A nanobody against Vibrio vulnificus GroES 2

The surface covered by this nanobody (VHH) lies on the co-chaperonin GroES 2 of Vibrio vulnificus, where loops and neighboring strands present a mixture of aliphatic side chains, charged groups and exposed backbone. Every structure and binding outcome described here came from computation, and none was measured in an experiment.

Target sequence: MNIRPLNDKLIVERQEVENKSEGGIVLTSQSVKKSNRGKVIAAGLGKRLENGERASMEVKVGDVVIFNDGYGVKTEKMDGKEYLILSESDVLAIVE

Starting nanobody: EVQLVESGGGLVQAGGSLRLSCVASGITLGKYSEAWYRQPPGNERDWVATIGKLRSTYADSVKGRFTVSRDNAKNTLYLQMNSLEPEDTATYYCWDQEKQIWGQGTLVTVSS

Predicted starting complex, target first:
């Protein structure tokens, strides 16, 4: 994968909550709940500050995060996989 | 020139241990994160471990068996691998977040 997140951005692979195939019994979108957890596969160096330094990133590659799955979460397809692009501010917690 | 050079790979029996080293030149490790990745034969490169300033994080498959560390005086990243399994066979690469660079890799083969 060759996506390099800028500033405070994170590339996240969503974890599945339910292990259902395409042929599974899914009657409505409400019966299939997407996970709000994901593994961070790439992380930016931090937002640039006015003094030229960068704000520290708390989230690192390898973290499992709980995130705000809202309208602003972007999806990018890379090498046949879908990845989420989040700001660190979209992250609610790191699962330890 | 900015360069990462891995070493310490080799052939080891299942249950054995190896310690990999990654020596950096042209860059000082530790300001951001460094990581180890591995590429099993015929597969994509998988994340193994990340070391940041305050904490380290591990892939589930290696947690409890592998330990990442960094020696600032030697500008060297390490990966201690214990209780090795045949599934750990791969080329191991170190990676630096700041410069987004990879090393050349060191081959680890675990025989059953």
């Amino acid at each position: 994968m060759n996506i390099r997140p800028l500033n405070d951005k994170l590339i996240v692979e969503r974890q599945e909550v339910e292990n259902k195939s395409e042929g599974g019994i899914v009657l409505t979108s409400q019966s299939v709940k997407k996970s709000n957890r994901g593994k961070v596969i790439a992380a930016g160096l931090g937002k640039r500050l006015e003094n030229g330094e960068r704000a520290s990133m708390e989230v690192k590659v390898g973290d499992v995060v709980i995130f705000n799955d809202g309208y602003g979460v972007k999806t990018e397809k890379m090498d046949g996989k879908e990845y989420l692009i989040l700001s660190e501010s979209d992250v609610l917690a790191i699962v330890e | 020139e900015v360069q990462l050079v891995e070493s310490g790979g080799g052939l080891v029996q299942a249950g054995g241990s190896l310690r990999l080293s990654c020596v950096a030149s042209g860059i000082t490790l530790g300001k951001y994160s460094e990581a180890w990745y591995r590429q099993p034969p015929g597969n994509e490169r998988d994340w193994v471990a990340t070391i940041g300033k305050l904490r380290s994080t591990y892939a589930d498959s290696v947690k409890g068996r592998f330990t990442v560390s960094r020696d600032n005086a030697k500008n060297t990243l390490y990966l201690q691998m214990n209780s090795l399994e045949p599934e750990d066979t791969a080329t191991y690469y170190c990676w630096d977040q700041e410069k987004q660079i990879w090393g050349q890799g060191t081959l680890v083969t675990v025989s059953s």

Residues are numbered sequentially along each chain, without an antibody numbering scheme. In the starting model, the binder's Tyr32 (CDR1) lay against target Leu45, and framework Trp47 covered target Val61 and Gly62. In CDR2, Thr50 hydrogen-bonded to the backbone of target Val61, while Arg55 hydrogen-bonded to the backbone of target Glu58 and formed a salt bridge with target Asp63. In CDR3, Gln97 hydrogen-bonded to the target backbone at Ala43 and Gly44 and leaned on Leu45, and Gln100 rested against target Arg4.

All mutations were in the binder. Each mutant was made from, and compared with, the best design up to that point, called the parent sequence.

Mutant 1. The Thr50→Ala/Gly52→Ser variant was scored, and the predicted verdict was strongly detrimental. No reliable binding pose emerged. Of these CDR2 residues, Thr50 had hydrogen-bonded to the backbone of target Val61, and Gly52 had only grazed target Lys60. Alanine has no hydroxyl to make that bond, and serine adds a side chain where there may have been little room. Either change could have been responsible, and neither was kept.

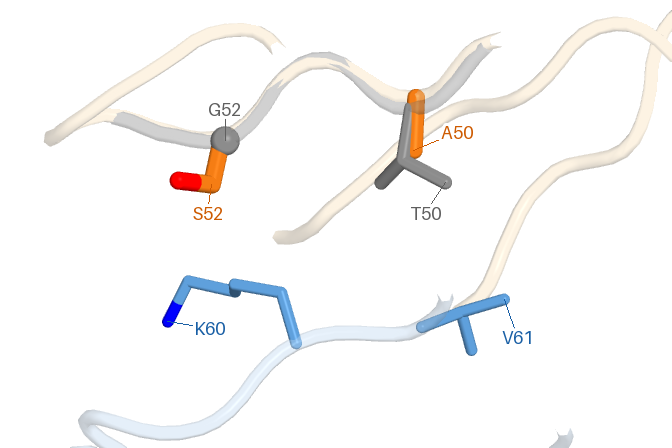
Thr50→Ala/Gly52→Ser overlaid on the parent pose near target Lys60 and Val61, with old side chains in gray, new ones in orange and target residues in blue. Each close-up shows one of several predicted models, with close polar atoms joined by dashes; some don't hold up in repeat predictions, and the text doesn't count them.

Mutant 2. When Lys31→Ser was introduced, the complex was predicted to be much weaker. Lys31, in CDR1, had made no consistent contact with the target, yet the serine mutant could not be placed with confidence. The contacts did not explain this result. An effect on loop shape or overall charge was possible, and the lysine stayed.

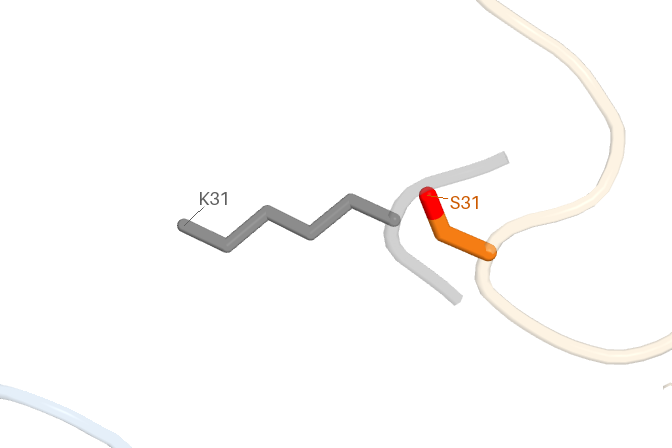
Lys31→Ser, with no target residue near enough to be drawn.

Mutant 3. Arg55→Met/Thr57→Asp was likely a major setback. In CDR2, Arg55 had linked the backbone of target Glu58 with the carboxylate of Asp63, while Thr57 had sat at the fringe of target Val61, Gly62 and Asp63. The mutant had no dependable pose. Methionine removed a positive charge and aspartate added a negative one, so both changes plausibly disfavored the approach to Asp63. The pair was discarded.

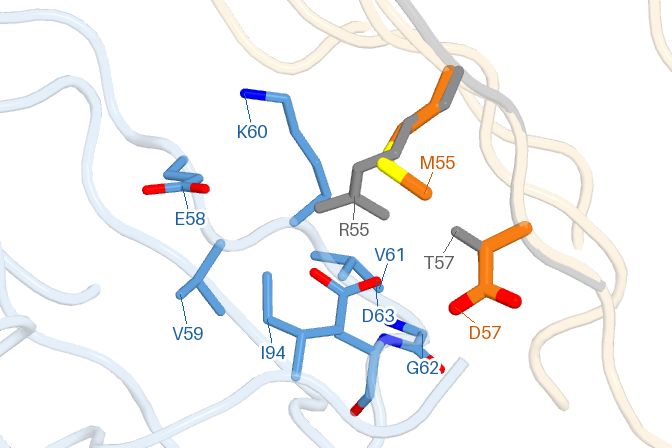
Arg55→Met/Thr57→Asp overlaid on the parent pose beside target Glu58 through Asp63 and Ile94.

Mutant 4. Scoring marked Tyr32→Arg as highly detrimental to predicted binding. The CDR1 tyrosine had laid its ring against target Leu45, and with arginine there the model no longer settled on a pose. A flexible, charged side chain was probably a poor cover for leucine, and the nearby target Arg54 may have repelled it. The parent sequence was unchanged.

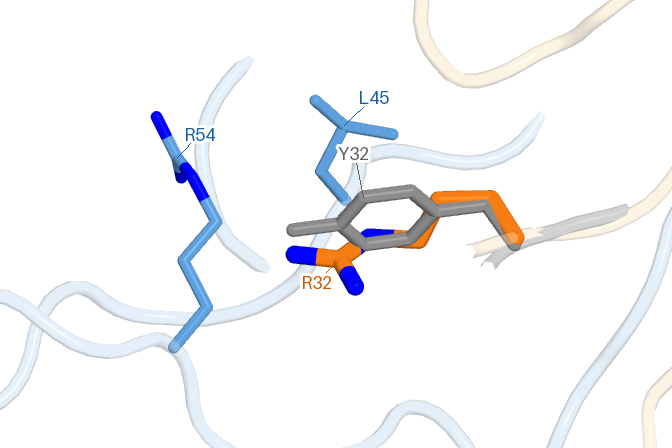
Tyr32→Arg overlaid on the parent pose near target Leu45 and Arg54.

Mutant 5. With Tyr32→Phe/Glu98→Leu in place, the modelled complex was tighter. Phe32 kept the contact with target Leu45 and also packed against target Arg54. Leu98, in CDR3, only brushed Leu45, as the glutamate had, and binder Thr50 gained packing against target Lys60. Losing the tyrosine hydroxyl may have let the ring settle between the leucine and the arginine, while losing the glutamate took a charge away from the edge of a hydrophobic contact. The benefit could not be assigned to either mutation alone, and both entered the parent sequence.

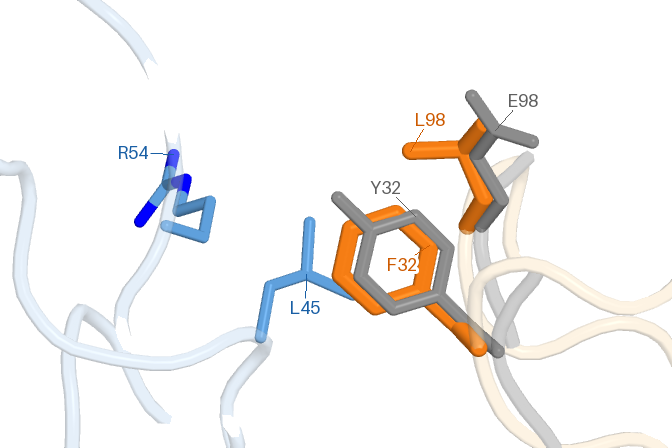
Tyr32→Phe/Glu98→Leu beside target Leu45 and Arg54.

Mutant 6. Thr50→Leu was expected to be a severe setback. The CDR2 threonine had been packing against target Lys60 and hydrogen-bonding to the backbone of Val61, and the leucine mutant gave no credible pose. Leucine is bulkier and has no polar group to offer the backbone. Together with the alanine in mutant 1, this suggested that the position needed a small side chain with a hydroxyl. Thr50 was retained.

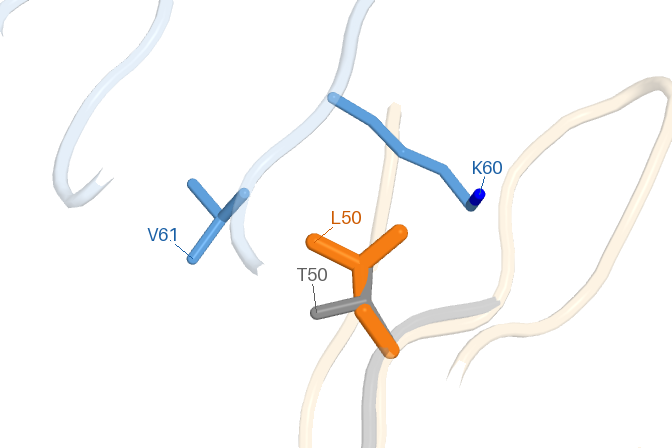
Thr50→Leu overlaid on the parent pose near target Lys60 and Val61.

Mutant 7. The Ser33→Asp variant was assessed, and the computed verdict was beneficial. Ser33, in CDR1, had hardly reached target Lys60, whereas the aspartate packed against it and formed a salt bridge. An unfavorable close approach between binder Arg55 and that same lysine, both positively charged, also disappeared. The carboxylate probably helped by giving Lys60 a partner of opposite charge in an otherwise positive neighborhood. Asp33 joined the parent sequence.

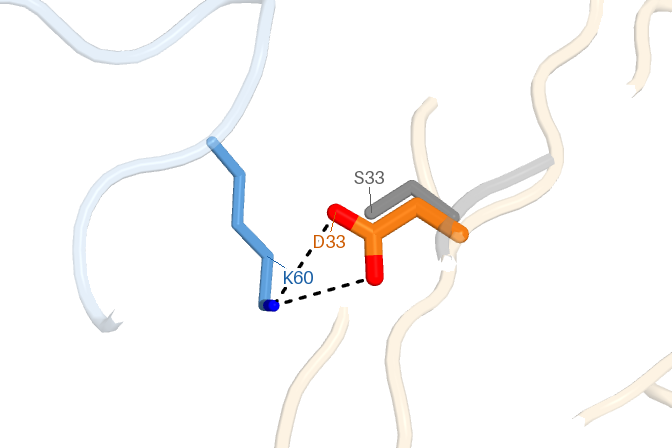
Ser33→Asp next to target Lys60.

Mutant 8. When Phe32→Asp was introduced, predicted binding became far weaker. The phenylalanine had packed against target Leu45 and Arg54, and its replacement left no well-defined complex. Aspartate could in principle pair with an arginine, but it is short and offers leucine almost no nonpolar surface. With charges of both signs now disfavored here, packing appeared to matter more than charge pairing. Phe32 stayed.

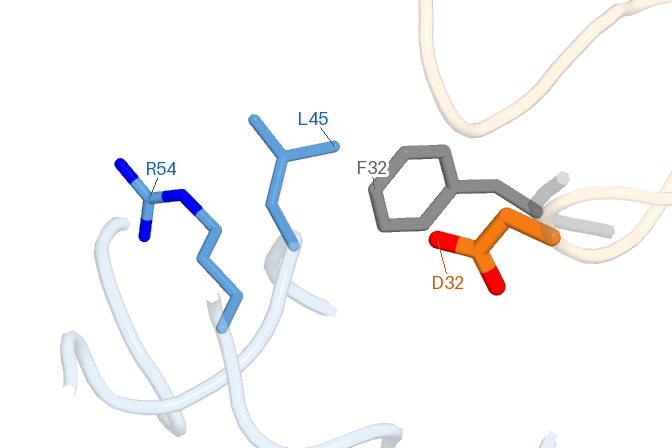
Phe32→Asp near target Leu45 and Arg54.

Mutant 9. Asp33→Ser/Gln97→Asn was likely a large step backward, and its pose was unresolved. Reverting position 33 gave up the salt bridge to target Lys60. In CDR3, Gln97 had hydrogen-bonded to the target backbone at Ala43 and Gly44 and packed on Leu45. This sequence differed from mutant 5, which did have a defined pose, only by Asn97, so the loss of the pose pointed to the asparagine. Its amide, on a chain one methylene shorter, probably could not reach the same backbone. Neither mutation was carried forward.

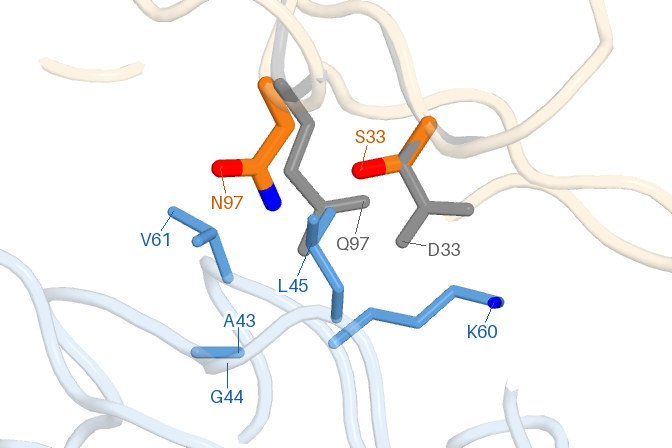
Asp33→Ser/Gln97→Asn overlaid on the parent pose near target Ala43, Gly44, Leu45, Lys60 and Val61.

Mutant 10. On scoring, Phe32→Leu was predicted to be strongly detrimental. Leucine still packed against target Leu45 but no longer against Arg54. The contacts in CDR2 shifted as well: Thr50 lost its packing on target Lys60 and its hydrogen bond to the Val61 backbone, and binder Thr57 bonded to that backbone instead. The smaller side chain seemed to seat the binder differently, suggesting that hydrophobicity alone was not enough at position 32. The parent sequence stood.

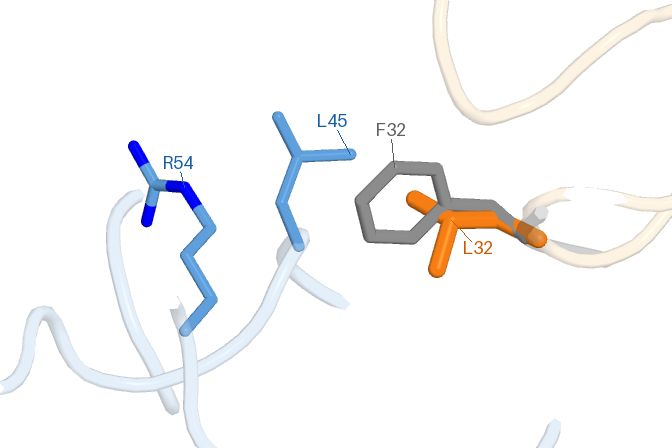
Phe32→Leu beside target Leu45 and Arg54.

Mutant 11. Once Asp33→Tyr/Arg55→Tyr was introduced, the complex was expected to be much weaker. Asp33 had paired with target Lys60, and Arg55 had paired with target Asp63 while packing on Lys60 and bonding to the Glu58 backbone. No convincing pose remained. Neutral, bulky rings could replace neither salt bridge, although this mutant did not show which loss mattered more. It was set aside.

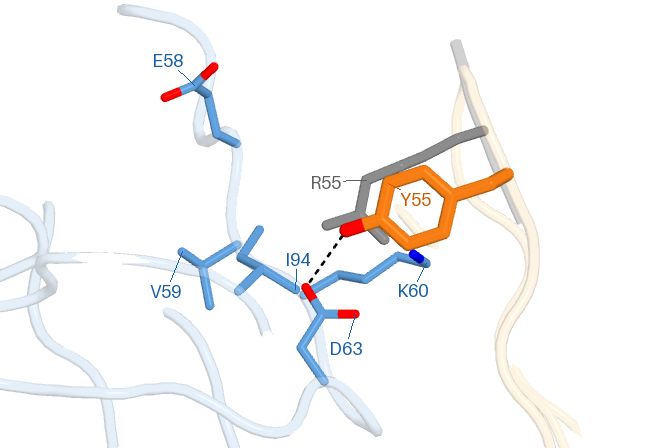
The Arg55→Tyr mutation near target Glu58, Val59, Lys60, Asp63 and Ile94.

Mutant 12. Arg55→Tyr alone was likely a serious setback. Even with Asp33 available to target Lys60, the model could not position the binder reliably, so the change at position 55 was sufficient to produce the kind of loss seen in mutant 11. Tyrosine can donate a hydrogen bond, but it lacks the charge and flexible reach that presumably let arginine engage both target Asp63 and the Glu58 backbone. Arg55 was kept.

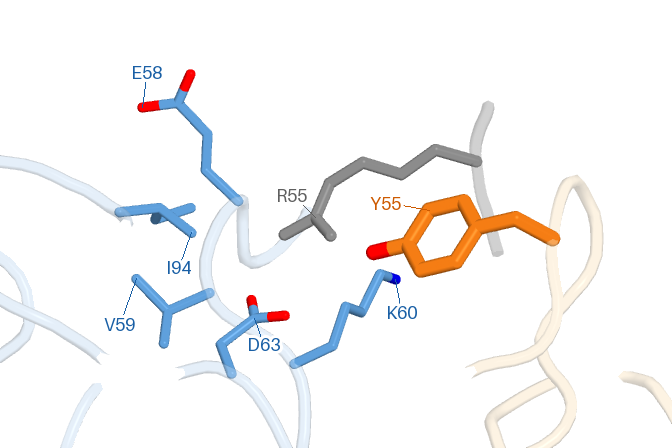
Arg55→Tyr beside target Glu58, Val59, Lys60, Asp63 and Ile94.

Mutant 13. The Phe32→Ile variant was scored as markedly detrimental to modelled binding. Like leucine, isoleucine held on to target Leu45 and lost Arg54. That lost contact may not have been the whole explanation, because the starting tyrosine had also packed only on Leu45. The two aliphatic mutants nevertheless suggested that a broad, flat ring fitted this surface better than a branched chain. Phe32 remained in the parent sequence.

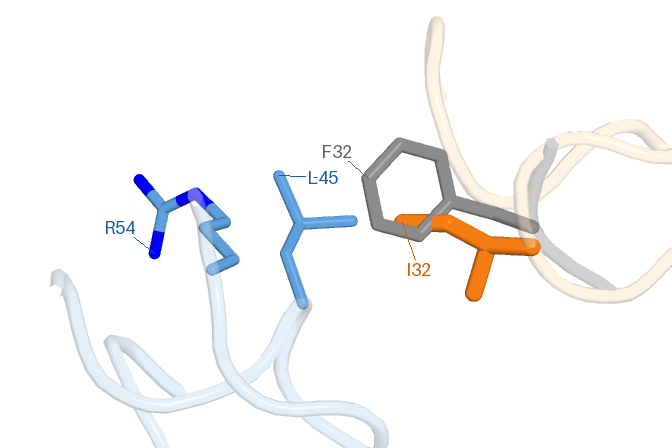
Phe32→Ile near target Leu45 and Arg54.

Mutant 14. When Gln97→Gly was introduced, the computed complex was far weaker and had no trustworthy pose. Glycine removed the amide that presumably bonded to the target backbone at Ala43 and Gly44, along with the carbon chain that lay against Leu45. It may also have loosened CDR3. As with asparagine, the result suggested that the full length of glutamine was needed, and the mutation was dropped.

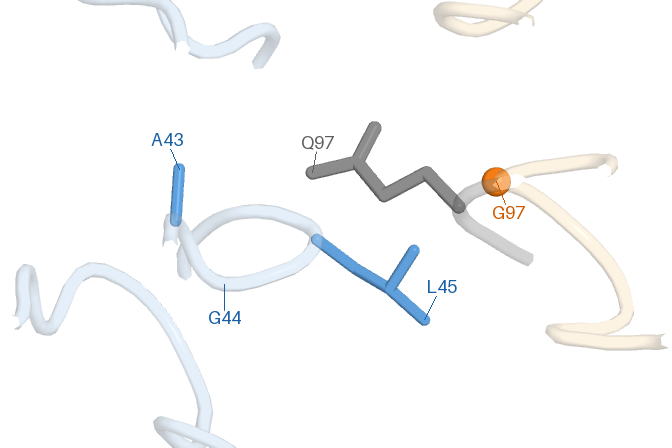
Gln97→Gly beside target Ala43, Gly44 and Leu45.

Mutant 15. Phe32→Ser/Gln97→Arg was predicted to be a substantial setback, with no clear docked arrangement. Both original residues had packed on target Leu45, with Phe32 also reaching Arg54 and Gln97 bonding to the Ala43 and Gly44 backbone. Serine was probably too small to cover the leucine, while arginine replaced a neutral amide with a longer, charged group that cannot accept hydrogen bonds. Their effects could not be separated, and neither was adopted.

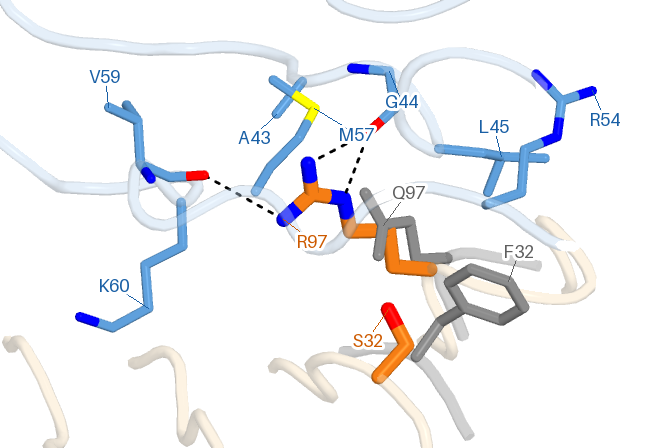
Phe32→Ser/Gln97→Arg among target Ala43, Gly44, Leu45, Arg54, Met57, Val59 and Lys60.

Mutant 16. For Phe32→Trp/Asp33→Leu, the computed verdict was heavily detrimental. The parent's packing on target Leu45 and Arg54 and its salt bridge to Lys60 gave way to an uncertain pose. Tryptophan kept aromatic character but may have been too large, and leucine put a nonpolar group beside the lysine's charge. Because these CDR1 mutations came together, tryptophan itself was not ruled out. The parent sequence did not change.

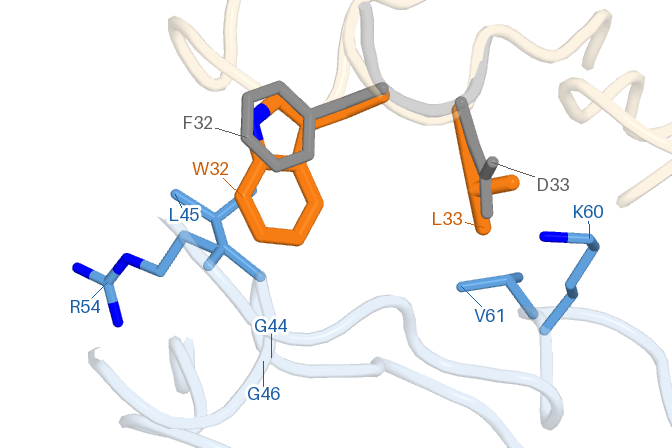
Phe32→Trp/Asp33→Leu overlaid on the parent pose near target Gly44, Leu45, Gly46, Arg54, Lys60 and Val61.

Mutant 17. With Thr57→Val introduced, the complex was predicted to be tighter. The CDR2 threonine had only skimmed target Val61 and Asp63, whereas valine packed against Gly62. Binder Thr50 lost its packing on target Lys60 but kept its hydrogen bond to Val61. Valine has nearly the shape of threonine, with a methyl in place of the hydroxyl, and it probably sat more comfortably on the flat surface that a glycine leaves exposed. Val57 was added to the parent sequence.

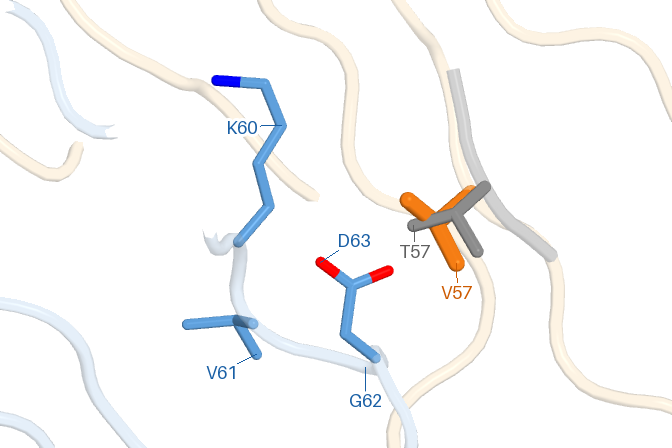
Thr57→Val beside target Lys60, Val61, Gly62 and Asp63.

Mutant 18. Arg55→Pro was likely a major setback. The arginine had bonded to the target Glu58 backbone, packed along Lys60 and paired with Asp63, and without it no pose could be assigned with confidence. Proline has neither the reach nor the charge for those interactions, and its constrained backbone may also have distorted CDR2. It was not carried forward.

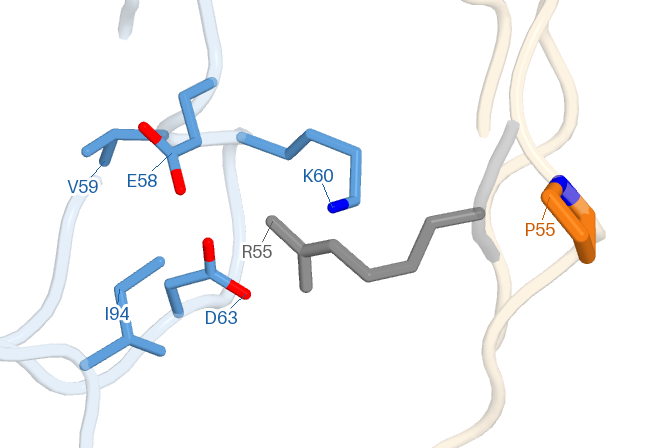
Arg55→Pro near target Glu58, Val59, Lys60, Asp63 and Ile94.

Mutant 19. The Gly52→Asp/Arg55→Trp variant was scored, and the predicted effect was strongly detrimental. Gly52 had lain at the edge of target Lys60, so an aspartate might have found a charge partner there, but the mutant yielded no reliable complex. Tryptophan, like the other replacements for Arg55, could not form the salt bridge to target Asp63. That loss was a plausible cause, though a contribution from Asp52 could not be excluded. Both mutations were discarded.

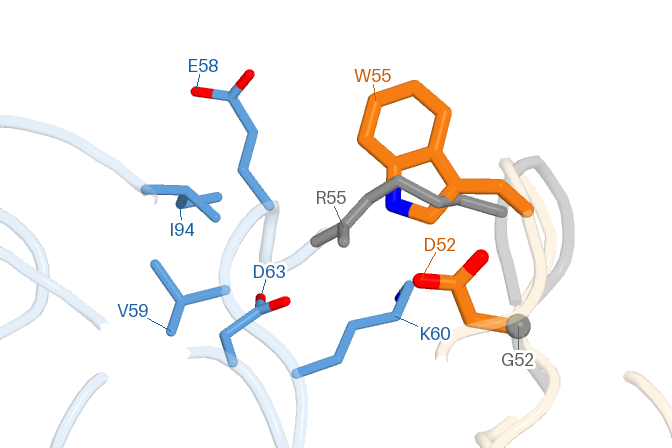
Gly52→Asp/Arg55→Trp overlaid on the parent pose near target Glu58, Val59, Lys60, Asp63 and Ile94.

The best design overall was mutant 17, which carried Tyr32→Phe/Ser33→Asp/Thr57→Val/Glu98→Leu relative to the starting nanobody. It was predicted to bind far better than the start, and its interface was modelled with confidence.

Final nanobody: EVQLVESGGGLVQAGGSLRLSCVASGITLGKFDEAWYRQPPGNERDWVATIGKLRSVYADSVKGRFTVSRDNAKNTLYLQMNSLEPEDTATYYCWDQLKQIWGQGTLVTVSS

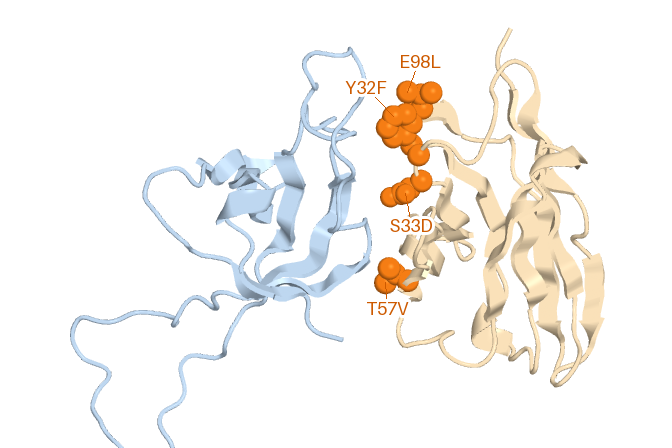
The whole final complex, with the target in pale blue, the binder in pale orange and the side chains that differ from the start as orange spheres.

The predictions favored a binder that covered the target's Leu45 region and complemented the backbone and charges from Glu58 to Asp63. Around target Leu45, they preferred a six-membered aromatic ring at binder position 32 and glutamine at 97 to reach the backbone of target Ala43 and Gly44. The best design used Phe32, which also met target Arg54, although its gain was never separated from that of Leu98.

Along the other stretch, the predictions favored aspartate at binder position 33 for target Lys60, arginine at 55 for target Asp63 and the Glu58 backbone, threonine at 50 for the Val61 backbone, and a small hydrophobic valine at 57 over Gly62. Binder Trp47, against target Lys39, Val61 and Gly62, and Gln100, against target Arg4, completed the interface but were never varied.

The changes to avoid, on these predictions, were charged or aliphatic residues at position 32, a shorter side chain at 97, a nonpolar one at 50, and any of the uncharged replacements tried for Arg55. Lys31 was also best left alone despite its lack of steady contact, and Gly52 was changed only in pairs, so its tolerance remained unknown. The modelled gains came from modest changes in shape or charge that left the existing backbone hydrogen bonds and the Asp63 salt bridge intact.